Mutating a helical minibinder against the pyocin activator PrtN

The starting design is an 80-residue minibinder that lays its first and third helices against the N-terminal region of the pyocin activator protein PrtN from Alteromonadales. All structures and binding effects described here are computed, and none is measured.

Target sequence: MNTNFALLARFETPIINLKDVCQEFFGISVKTAMQKIKGQDFPVPTFRLANSERSPVFIKVEDLAVYIDKQYQIASKEWQTVHMA

Starting binder sequence: SALDELYELVARFLRELRRVIATSDNYLEEARKLFREAERGIEEIIRRNENSEEVEEFLREFREFAEWLMERLERRAASQ

The predicted pose of the binder on its target:
């Protein structure tokens, strides 16, 4: 099953509020995520829908899916190194 | 873009599906109806973008996802 469809099935939106995913997928608080975004150090693109610093910050499902798949590839390669040696 | 339209369509379909599962005694038939409606909507977007391999791949992936999901719903209904 495609990671995009799995994320869509869970969140039911093509864009996700950053606050809903920071801890689970990135292991950081919303505050830390905002600091990383300001410093150009957050691992996926983010955006606002309104021209206000108080407006919510979003990420796209497709960009989160790419990030998840990349993290899986890294972990899978490490797992194979241990279990196939 | 066409992919943005497709993602929004599937998200809307999933929201409607969740509502039907929660509220309808006949949710399997309602789910099948929603899948057919979503498929027709995807096909229409594909038709407007007829030379895009990405858009055609989306429909193939959606059909696989739909089959997986319907099998789960049917198993859930049978176990109740």

The binder's Val10, Leu14, Phe58, Phe62 and Phe65 cover a nonpolar patch formed by Phe5, Leu8 and Ala9 on a target helix. At the edges, the binder's Asp4 forms a salt bridge with target Lys60, and its Arg18 forms another with target Glu12. Each variant is compared with the current lead, initially this design.

Mutating binder phenylalanine 58 to tyrosine should weaken recognition of the target, according to the model. Phe58, on helix 3, rests against target Phe5. The variant has no reliable bound pose, so the contacts cannot tell us why the added hydroxyl costs anything here.

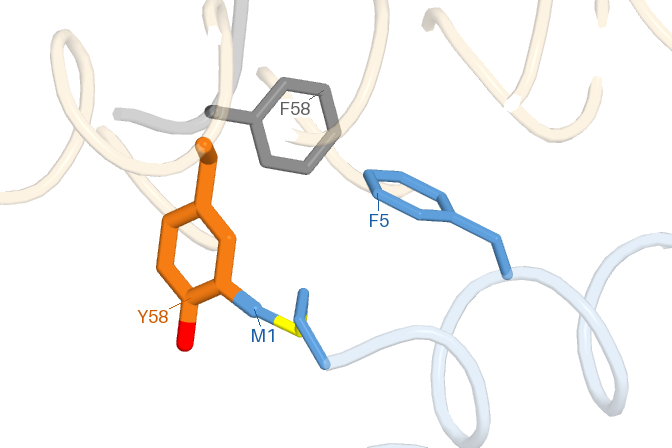
Phenylalanine 58 to tyrosine near target Met1 and Phe5, with the old side chain gray, the new one orange and target residues blue. Each close-up shows one of several predicted models, with close polar atoms joined by dashes; only those that persist from model to model count as bonds in the text.

For phenylalanine 65 to valine, the prediction is a looser binder. The helix 3 ring spans target Met1, Phe5 and Ala9, and the variant cannot be placed with confidence. Valine is probably too short to cover that surface.

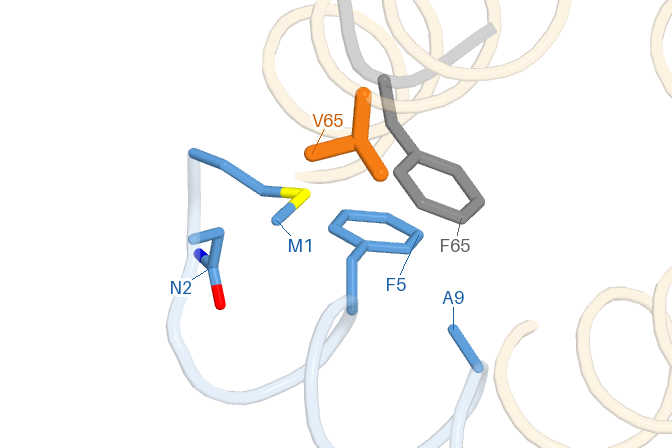
Phenylalanine 65 to valine, laid onto the earlier pose, near target Met1, Asn2, Phe5 and Ala9.

With glutamate 61 changed to leucine, predicted affinity stays about where it was. Both side chains lean on target Phe5 from helix 3, suggesting that leucine can stand in for glutamate's carbon stem. The lead keeps Glu61.

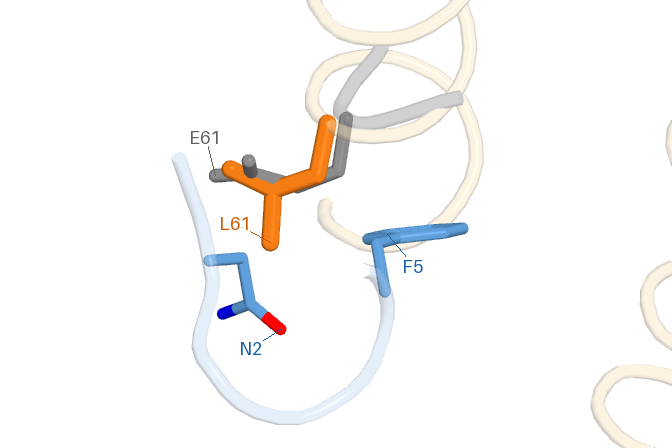
Glutamate 61 to leucine beside target Asn2 and Phe5.

When introduced into the binder, glutamate 8 to proline is expected to impair binding. Glu8 touches Pro14 in a target loop, and no dependable pose emerges without it. Proline lacks a backbone amide hydrogen and plausibly disturbs helix 1.

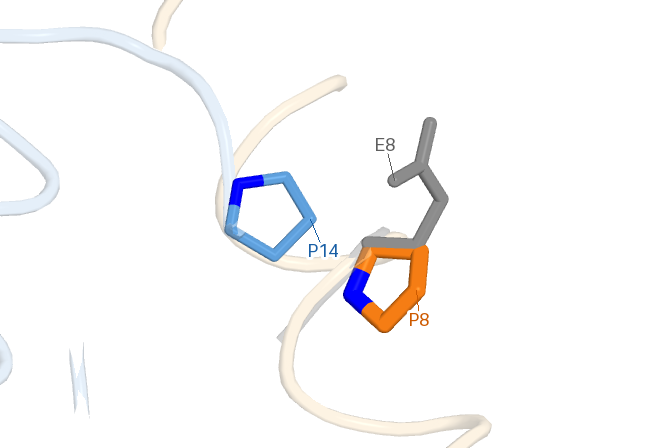
Glutamate 8 to proline beside target Pro14.

Should valine 10 become isoleucine, modelled recognition deteriorates. Val10 sits on helix 1 against target Phe5 and Leu8, whereas the variant's placement is uncertain. The site may be too snug for one more carbon.

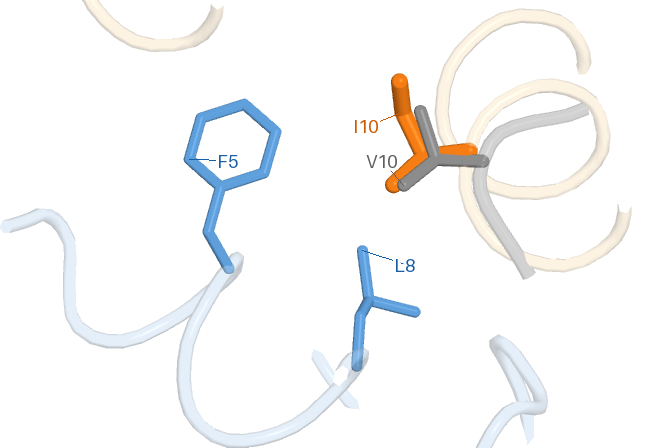
Valine 10 to isoleucine beside target Phe5 and Leu8.

Tyrosine 7 to glutamine gives a predicted binder far tighter than the current lead. On helix 1, Tyr7 hydrogen bonds to target Asn4 and presses against Asn4 and Glu62. Glutamine keeps the hydrogen bond and drops that packing, while binder Phe65 loses touch with target Ala9. A slim, flexible amide may suit this polar spot better than a ring, though the contacts alone don't account for so large a gain. Gln7 is carried forward.

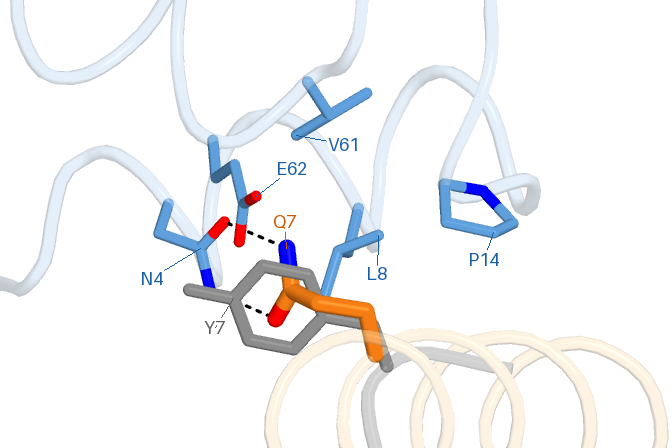
Tyrosine 7 to glutamine among target Asn4, Leu8, Pro14, Val61 and Glu62.

With glutamine 7 shortened to asparagine, computed affinity falls. Asn7 keeps the hydrogen bond to target Asn4 and adds one to target Glu62, and binder Phe65 regains target Ala9. More contacts need not mean a better fit, and glutamine's longer reach may allow a more relaxed geometry.

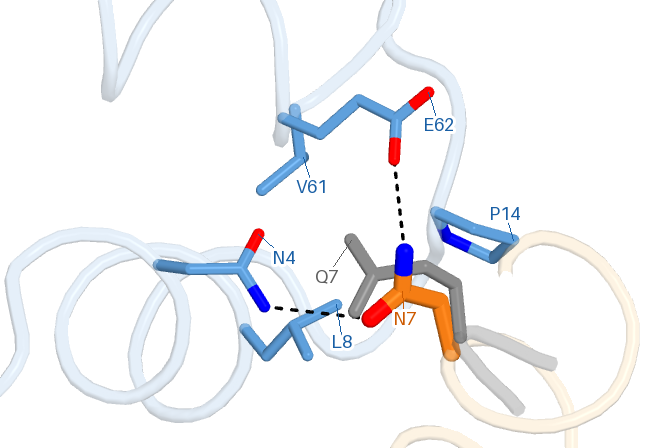
Glutamine 7 to asparagine among target Asn4, Leu8, Pro14, Val61 and Glu62.

Introducing the mutation glutamate 61 to arginine severely impairs predicted binding. In the current lead, Glu61 hydrogen bonds to target Asn2 as well as touching Phe5, but arginine only grazes them. Since leucine was tolerated earlier, a negative charge seems dispensable, and the trouble may be arginine's length or positive charge.

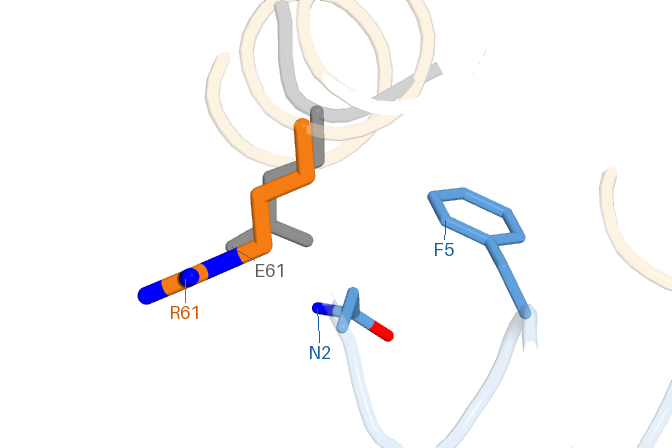
Glutamate 61 to arginine beside target Asn2 and Phe5.

If leucine 14 becomes aspartate, recognition is expected to deteriorate sharply. Leu14 covers target Leu8 and Ala9 from helix 1, and the variant finds no convincing pose. Burying a carboxylate against nonpolar side chains is the likely cost.

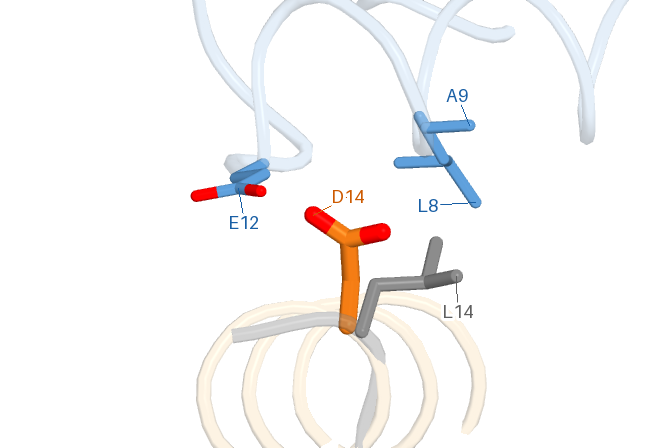
Leucine 14 to aspartate, laid onto the earlier pose, near target Leu8, Ala9 and Glu12.

Combining arginine 18 to lysine, arginine 36 to alanine and glutamate 61 to glycine gives a looser binder in the model. Lys18, on helix 1, retains the salt bridge to target Glu12 but not arginine's packing against it. Gly61 loses the hydrogen bond to target Asn2 and hardly reaches Phe5. Position 36, on helix 2, has no stable target contact either way. The blame cannot be pinned on any one mutation.

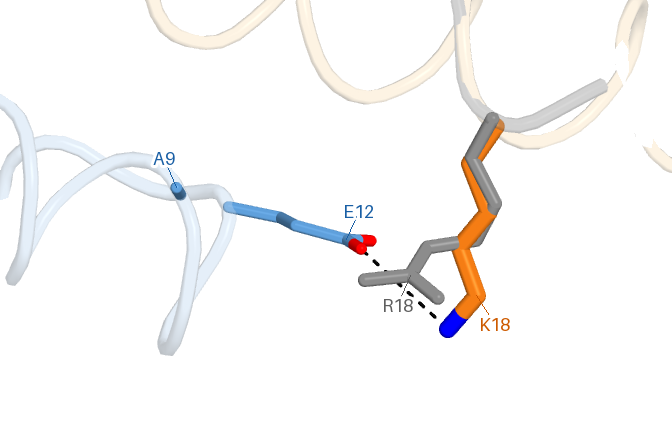
Arginine 18 to lysine near target Ala9 and Glu12.

With phenylalanine 62 changed to isoleucine, predicted affinity falls steeply. Phe62 meets target Phe5 from helix 3, and the variant cannot be seated reliably. A branched aliphatic group probably makes a poor substitute for a broad aromatic face.

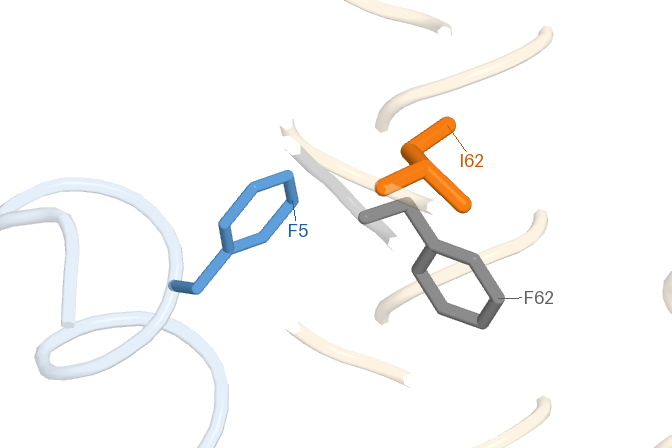
Phenylalanine 62 to isoleucine beside target Phe5.

Once introduced, glutamate 61 to proline badly impairs modelled binding. Glu61's contacts with target Asn2 and Phe5 give way to an uncertain pose. Proline likely distorts helix 3, which carries the rings surrounding the target's Phe5.

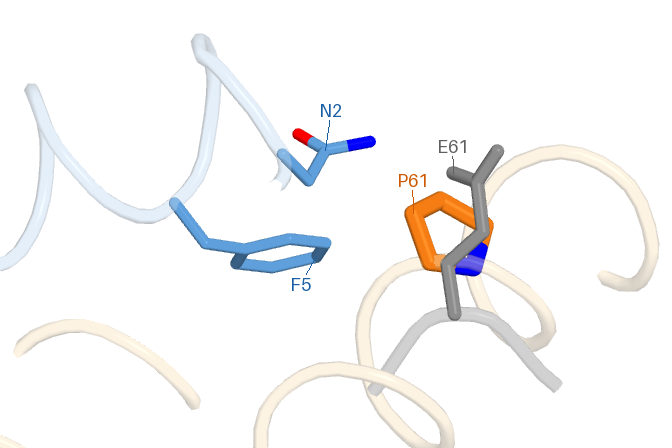
Glutamate 61 to proline beside target Asn2 and Phe5.

Should leucine 14 become valine, computed recognition weakens. Valine keeps target Ala9 and picks up Glu12, and binder Phe65 also reaches Ala9, but position 14 loses target Leu8. Being nonpolar is apparently not enough without the length to reach that leucine.

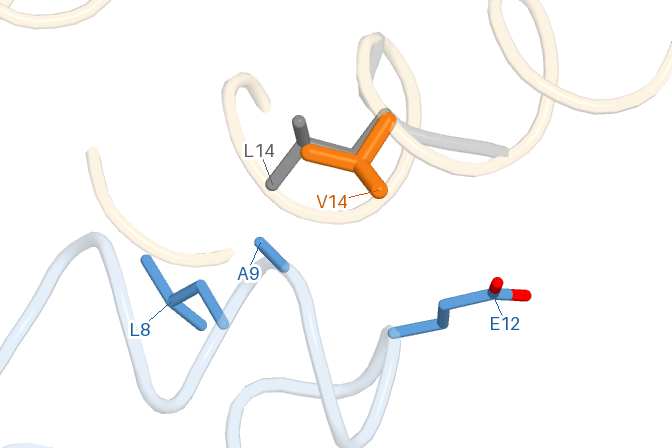
Leucine 14 to valine near target Leu8, Ala9 and Glu12.

Arginine 18 to isoleucine is predicted to make a far looser binder. Arg18 both lies along target Glu12 and pairs with its charge, while the variant has no trustworthy pose. Isoleucine cannot form the salt bridge, which probably helps anchor this edge.

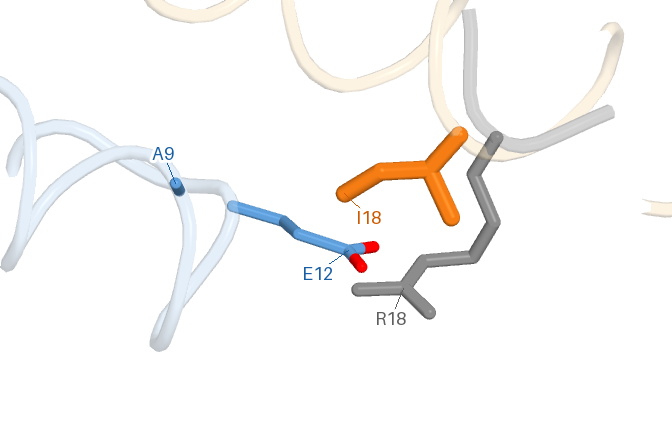
Arginine 18 to isoleucine near target Ala9 and Glu12.

With aspartate 4 to glutamate, glutamine 7 to asparagine and tryptophan 68 to phenylalanine together, expected affinity falls. Glu4, on helix 1, keeps the salt bridge and adds packing with target Lys60, but remains near the like-charged target Glu62. Asn7 still hydrogen bonds to target Asn4 and now touches Leu8. On helix 3, Phe68 meets target Met1 as Trp68 does. Asn7 was unfavorable alone and may be responsible, leaving the other two effects unknown.

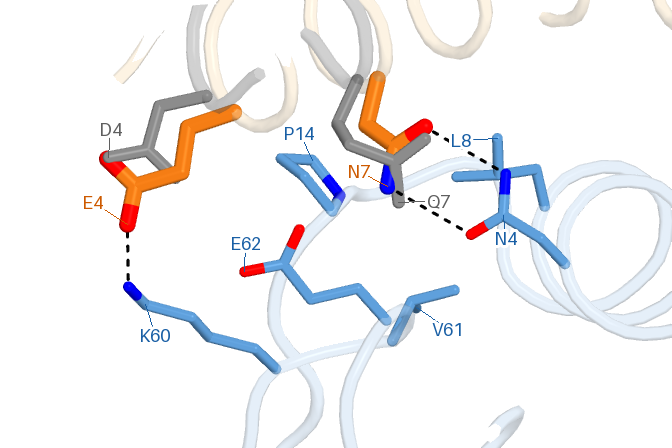
Glutamine 7 to asparagine and aspartate 4 to glutamate near target Asn4, Leu8, Pro14, Lys60, Val61 and Glu62.

When introduced into the current lead, phenylalanine 58 to tyrosine improves predicted binding. The ring stays against target Phe5, and binder Leu3 on helix 1 gains a contact with target Glu62. This mutation hurt the starting design, which differs from the lead only at position 7, so Gln7 may let the binder settle in a way that suits tyrosine. Tyr58 is carried forward.

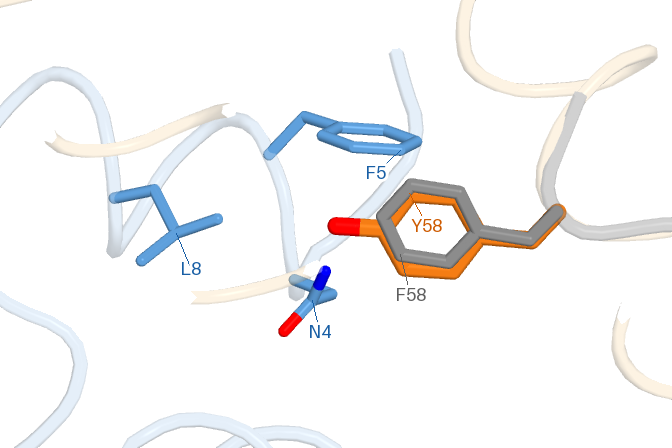
Phenylalanine 58 to tyrosine near target Asn4, Phe5 and Leu8.

If leucine 3 to tyrosine, leucine 14 to phenylalanine and phenylalanine 62 to tryptophan are made together, modelled recognition improves. Each keeps its partners on the target: Glu62 for Tyr3, Leu8 and Ala9 for Phe14, and Phe5 for Trp62. Larger rings plausibly fill the same sites more completely, though no single mutation can take the credit. All three join the lead.

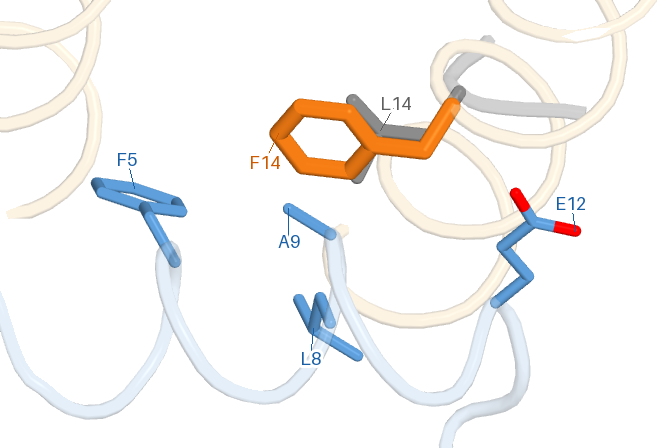
Leucine 14 to phenylalanine near target Phe5, Leu8, Ala9 and Glu12.

Phenylalanine 14 to tyrosine yields a much looser binder in the prediction. Tyrosine keeps the contacts with target Leu8 and Ala9 and adds a hydrogen bond to the backbone of target Phe5. That bond may not repay the cost of burying a hydroxyl, consistent with aspartate's poor showing here. The lead keeps Phe14.

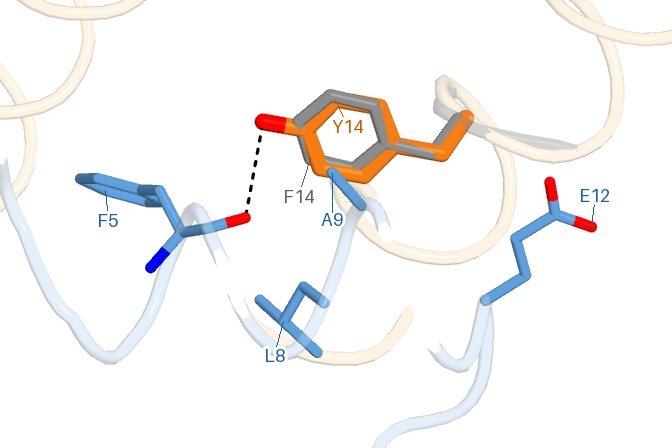
Phenylalanine 14 to tyrosine near target Phe5, Leu8, Ala9 and Glu12.

The best design overall carries Tyr3, Gln7, Phe14, Tyr58 and Trp62. It has a confidently modelled interface and is predicted to bind far better than the starting design.

Final binder sequence: SAYDELQELVARFFRELRRVIATSDNYLEEARKLFREAERGIEEIIRRNENSEEVEEYLREWREFAEWLMERLERRAASQ

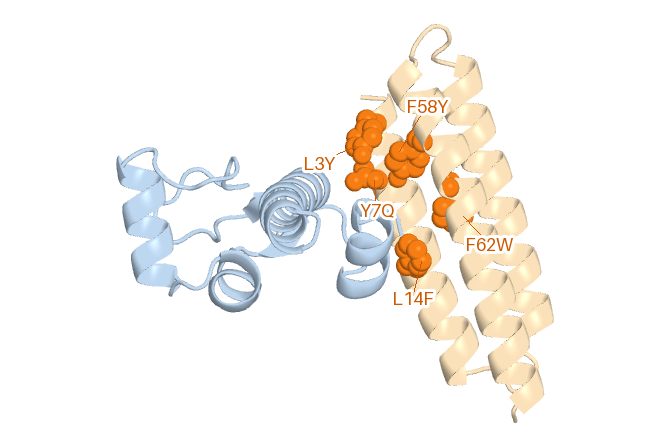
The final complex, with the target pale blue, the binder pale orange and side chains that differ from the start as orange spheres.

For this target, the predictions favor aromatic rings at binder positions 58, 62 and 65 around target Phe5, with valine at 10 and a sizeable, wholly nonpolar side chain at 14 over target Leu8 and Ala9. At the polar edges they favor glutamine at 7 facing target Asn4 and arginine at 18 facing target Glu12. The best design also keeps Asp4 by target Lys60 and Glu61 by target Asn2, although leucine at 61 was tolerated in the starting design. The predictions disfavor proline in the contacting helices, smaller aliphatic replacements for the rings at 62 and 65, isoleucine at 10 or 18, polar groups at 14 and arginine at 61. Their preference for tyrosine at 58 appears only with Gln7 in place, so a mutation is worth retesting after the rest of the interface changes.